A helical glutamate, flanked by methionines and a tyrosine, stands out as a charged side chain amid largely hydrophobic neighbours on the target, a (2Fe-2S)-binding protein from Pseudomonadota. The binder is a nanobody modelled across this helix and the adjoining loops. All structures and effects described here are computational predictions, untested in the laboratory.

Target sequence: MLEGASGGGVKRLIFLSDDGEIAIDADESVSVMQAAKAHGVPGIDADCGGSMVCGTCHVYVLDDLRGTLPAPSDMEREMLEYVPDPHPEARLSCQLRVSDCADGMRFEVPHAQR

Starting nanobody: QVQLVESGGGMVQPGGSLRLSCAASGFTSIVYPSSWVRRAPGKGPEWVSTIFWRSGSIYYADSVKGRFTISRDNAKNTLYLQMNSLKPEDTALYYCARFARDYSTGRNFVHWGQGTQVTVSS

Numbering is sequential along each chain, and residues belong to the nanobody unless assigned to the target. At the start, CDR2 surrounds the glutamate, target E78, while CDR1, CDR2 and CDR3 converge on target Y82. Framework residues V37, P45, W47 and W112 cover the target loop from C48 to V53. Each round makes replacements in the running best, initially this design.

## Round 1: V110Y

V110Y in CDR3 is predicted to be harmless but no help, and is not kept. Tyrosine rests against target V53 and C54 just as valine does, finding no new partner. Elsewhere, F99 loses target M79 and R107 loses its salt bridge to target D45.

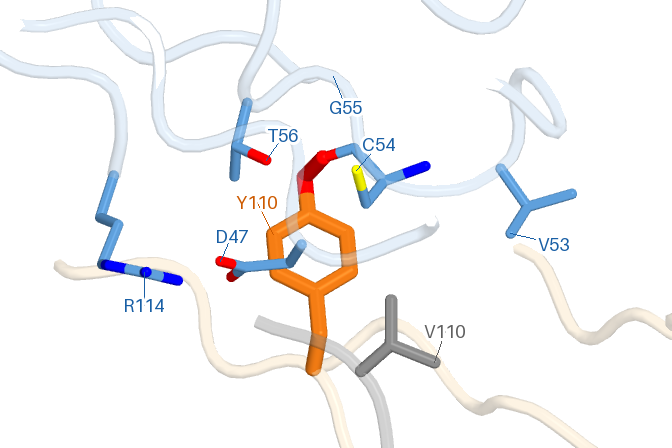
V110Y near target V53 and C54, with the old side chain gray, the new one orange and target residues blue. Each close-up shows one of several predicted models, with close polar atoms joined by dashes; the text follows the consensus of the predictions, so the two can differ.

## Round 2: S35E

S35E in CDR1 gives a predicted loss and is dropped. Serine touches target V53, whereas glutamate meets target M52, and framework contacts with target G49, S51 and V53 are lost. A longer, charged side chain probably fits poorly against this uncharged loop.

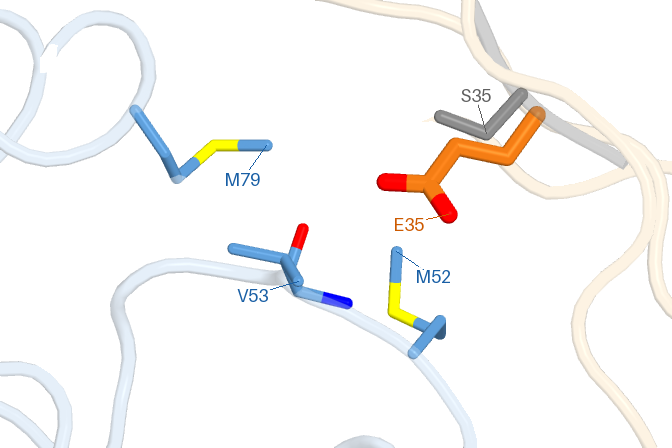
S35E with target M52, V53 and M79.

## Round 3: Y59R/N108Y

With Y59R/N108Y, computed binding goes down sharply, and the running best stands. Beforehand, Y59 in CDR2 lies against target D74 and M75 and hydrogen-bonds to target E78, while N108 in CDR3 bonds to the backbone of target Y82. The variant cannot be placed reliably, so its contacts are unknown and neither replacement can be singled out.

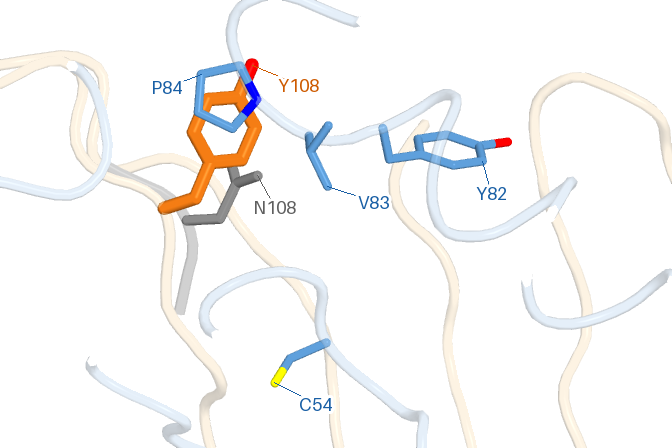
N108Y with target C54, Y82, V83 and P84.

## Round 4: R101L

The predicted effect of R101L in CDR3 is neutral, so arginine stays. It only grazes target Y82 and P84, and leucine grazes just the latter, as suits a peripheral position. The N108 hydrogen bond moves from the backbone of target Y82 to that of target C54.

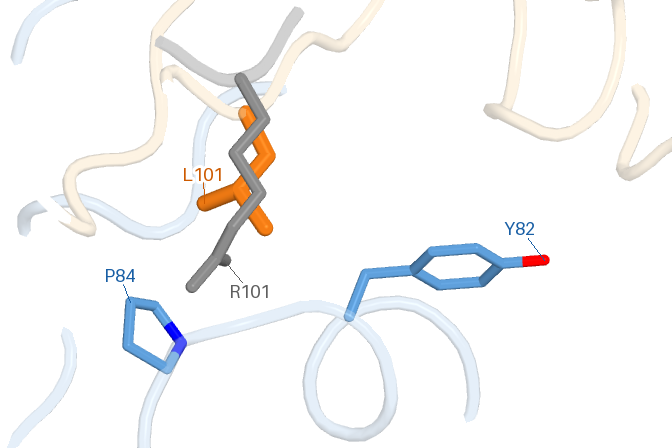
R101L beside target Y82 and P84.

## Round 5: F52H

F52H in CDR2 is predicted to be very harmful and is rejected. Phenylalanine spreads across target M75, E78, M79 and Y82; with histidine, no dependable binding arrangement emerges. The smaller, more polar ring is probably a poor match for this methionine-rich face of the helix.

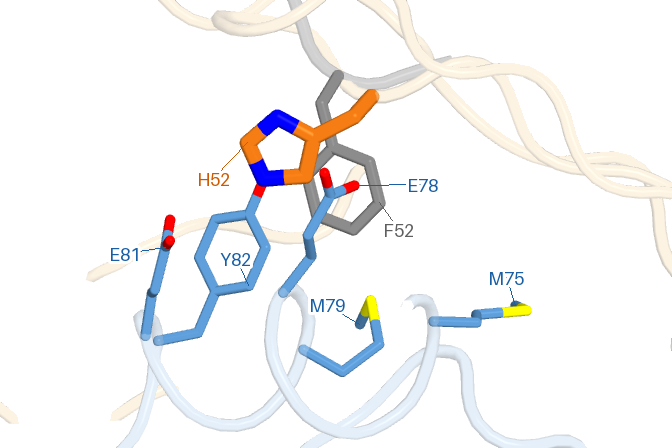
F52H with target M75, E78, M79 and Y82.

## Round 6: S55G/R107G

S55G/R107G has a negative predicted effect and is discarded. In CDR2, G55 gives up the hydrogen bond to target E78. In CDR3, G107 loses the salt bridges to target D45 and D47 and only brushes target R114. F109 gains contact with target R114, while W47 leaves target V53. Lost polar contacts or more flexible loops could explain the cost, at either position.

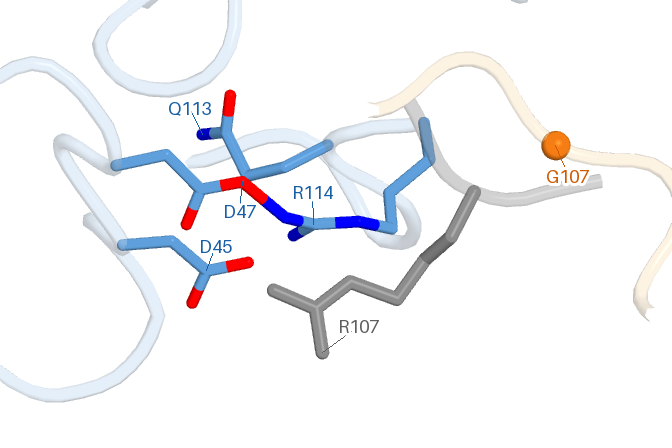
R107G with target D45, D47 and R114.

## Round 7: Y59K/N108L

A large predicted loss follows Y59K/N108L, and neither replacement is kept. Lysine removes the ring lying against target M75, and the leucine side chain cannot hydrogen-bond to the target backbone. Either could matter, but the modelled complex is too uncertain to show new contacts.

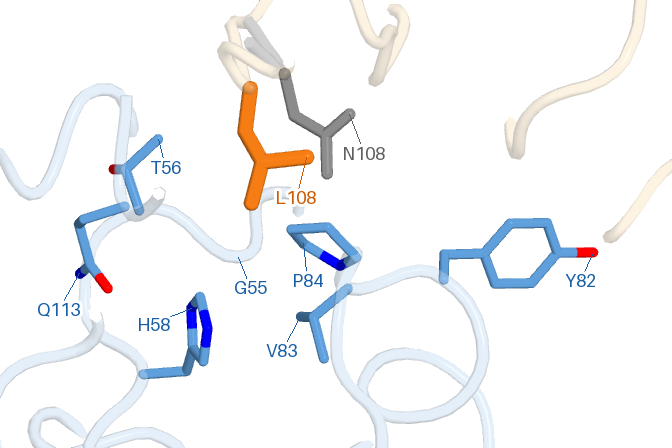
N108L with target Y82, V83 and P84.

## Round 8: P33S

P33S in CDR1 brings a predicted gain and enters the running best. Proline sits against target Y82, whereas serine makes only faint contact with target M79. R107 also loses its salt bridge to target D45 and approaches the like-charged target R114. These contacts do not explain the gain, though releasing proline's backbone constraint might contribute.

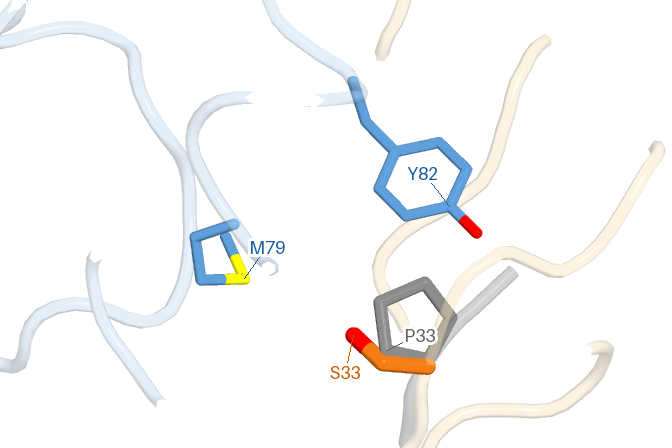
P33S near target M79 and Y82.

## Round 9: S35N

Computed binding goes up with S35N, which is carried forward alongside P33S. Both serine and asparagine touch target V53. The somewhat larger, neutral amide may fill the space better without the length or charge of glutamate.

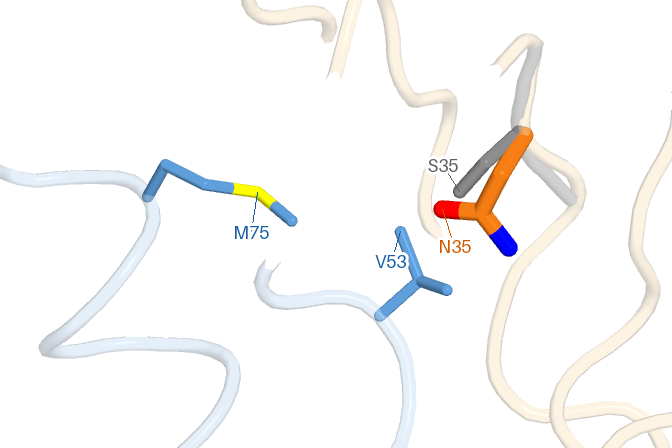
S35N with target V53 and M75.

## Round 10: F52M/Y59F

The predicted effect of F52M/Y59F is strongly negative, and the pair is dropped. M52 still meets target E78 and Y82 but loses target M75 and M79. F59 preserves the ring contacts but lacks the hydroxyl that bonds to target E78, and S55 and S57 lose their bonds to that glutamate too. V110 gains contact with target V53. Both hydrophobic coverage and hydrogen bonding along the helix suffer, and their shares of the loss cannot be separated.

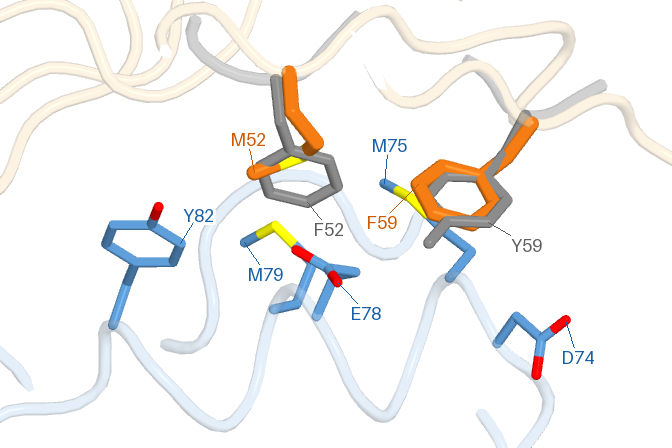
F52M/Y59F with target D74, M75, E78, M79 and Y82.

## Round 11: N35L/F99Y

N35L/F99Y produces a large predicted loss, leaving the running best unchanged. L35 still touches target V53. In CDR3, Y99 keeps target M79 and Y82 and adds a hydrogen bond to the latter's backbone, but loses target C54. V37 and W112 both leave target V53, suggesting that added bulk at one or both replaced positions disturbs the fit against the loop.

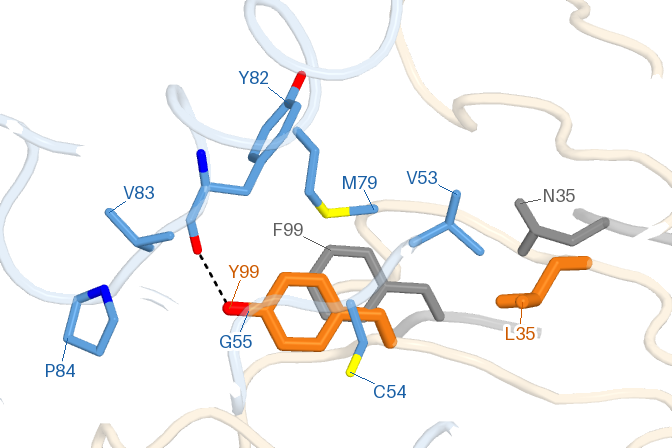
N35L/F99Y with target V53, C54, M79 and Y82.

## Round 12: F52H/F99Y

Computed binding goes down steeply with F52H/F99Y, which is rejected. The original phenylalanines share target M79 and Y82, and their more polar substitutes yield no trustworthy placement. Since F52H alone is already very harmful in the predictions, this round says little about F99Y.

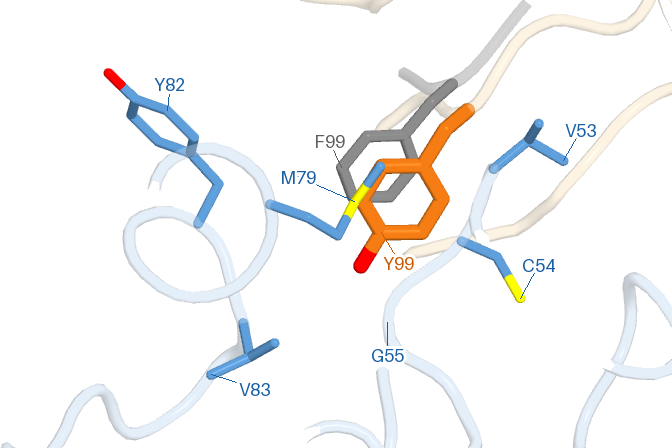
F99Y with target C54, M79 and Y82.

## Round 13: S55N/S57R

S55N/S57R in CDR2 leaves computed binding about level and is not adopted. N55 maintains the hydrogen bond to target E78, and R57 exchanges a hydrogen bond for a salt bridge to it. The cost of desolvating and ordering arginine may offset the charge attraction.

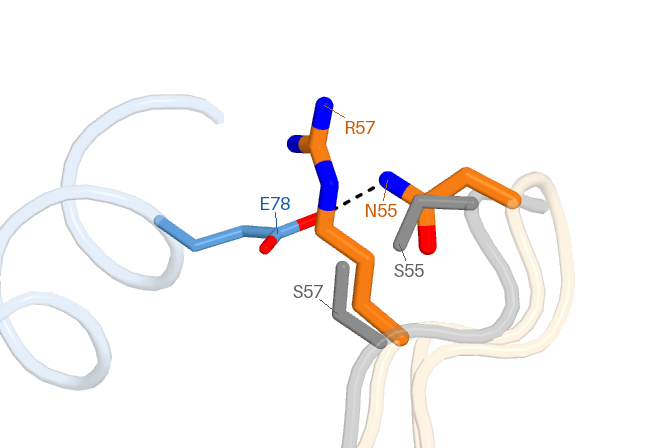
S55N/S57R around target E78.

## Round 14: Y32L

Y32L in CDR1 gives neither a predicted gain nor a loss, so tyrosine remains. Both side chains lean on target Y82, suggesting that hydrophobic contact suffices here without an aromatic ring.

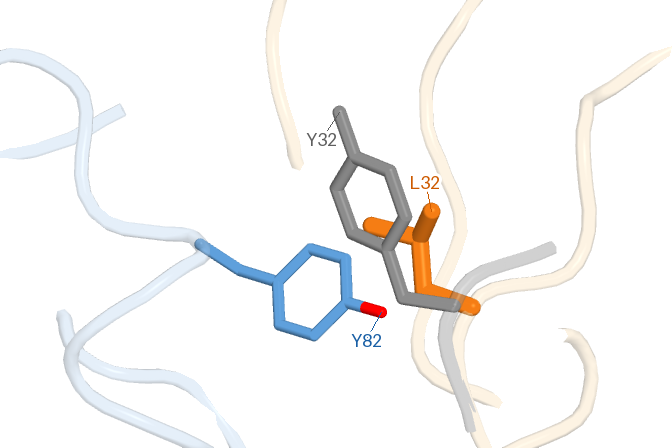
Y32L beside target Y82.

## Round 15: F52Y/F99G

F52Y/F99G is predicted to be severely harmful and is set aside. Tyrosine adds a hydroxyl near the target methionines, while glycine removes the ring covering target C54, M79 and Y82. Either could disrupt the hydrophobic centre of the interface, but the variant's position on the target is unresolved.

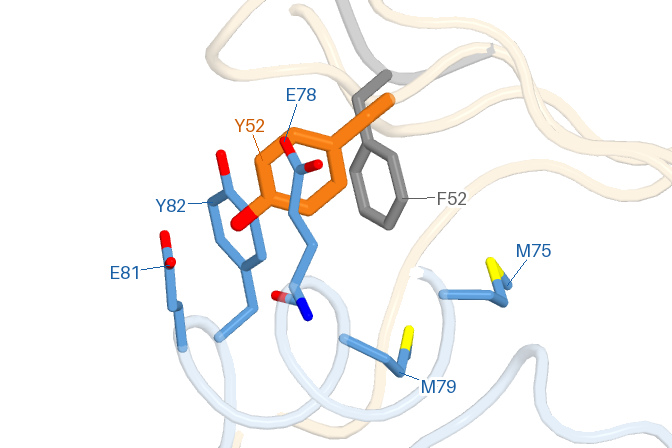
F52Y, laid onto the earlier design's pose, with target M75, E78, M79 and Y82.

## Round 16: S57N

S57N is predicted to be harmless, without a benefit that would carry it forward. Asparagine takes over serine's hydrogen bond to target E78. Together with the arginine variant, this suggests that the position accepts donors of different sizes.

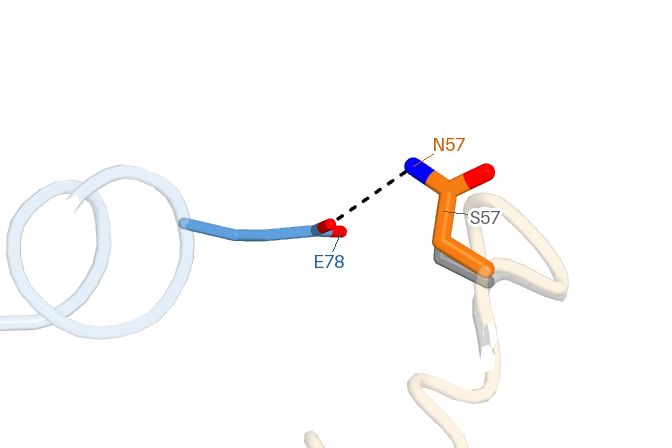
S57N beside target E78.

## Round 17: S55T/F109I

S55T/F109I is predicted to be helpful and joins the running best. T55 keeps the hydrogen bond to target E78, and neighbouring R54 gains a salt bridge to target E81. In CDR3, neither F109 nor I109 touches the target consistently. Either replacement might adjust loop shape, so the credit belongs to the pair.

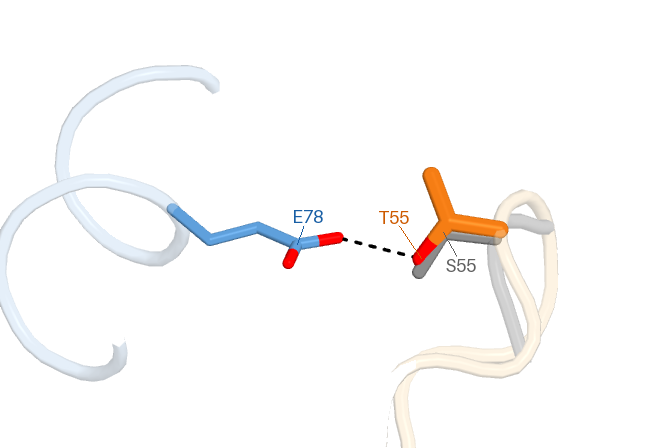
S55T beside target E78.

## The resulting design

The overall best carries P33S/S35N/S55T/F109I, with a large predicted gain over the start and a confidently modelled interface.

Final sequence: QVQLVESGGGMVQPGGSLRLSCAASGFTSIVYSSNWVRRAPGKGPEWVSTIFWRTGSIYYADSVKGRFTISRDNAKNTLYLQMNSLKPEDTALYYCARFARDYSTGRNIVHWGQGTQVTVSS

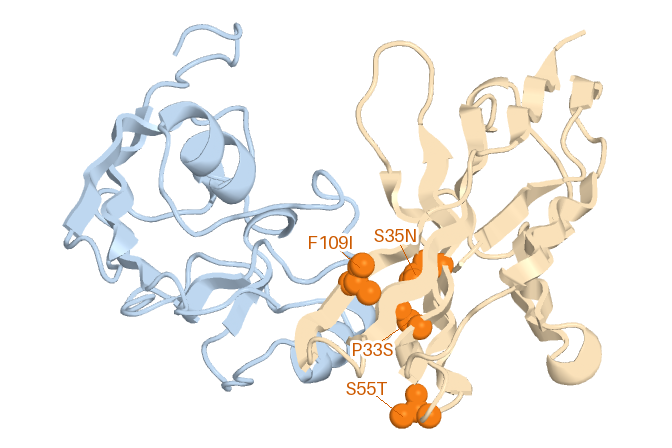
The final complex, with the target pale blue, the nanobody pale orange and side chains that differ from the start as orange spheres.

## What this target wants

The predictions favor phenylalanines at nanobody positions 52 and 99, together covering target C54, M75, M79 and Y82. The evidence is most direct for F52, as F99 is only ever replaced alongside another residue. Around target E78 they favor tyrosine at 59, again on evidence from paired replacements, and hydrogen-bond donors at 55 and 57. Against target V53, neutral asparagine is the preferred residue tried at 35, with V37, W47 and W112 covering the surrounding loop. Serine is favored over proline at 33, and T55 with I109 as a pair, while positions 32, 101 and 110 tolerate the alternatives tried.

The predictions argue against histidine at 52 and glutamate at 35, and more tentatively against basic residues at 59, bulky hydrophobic ones at 108, and glycines in place of polar contacts. They favor preserving the hydrophobic fit and the donors around target E78 over simply adding a hydrogen bond or salt bridge.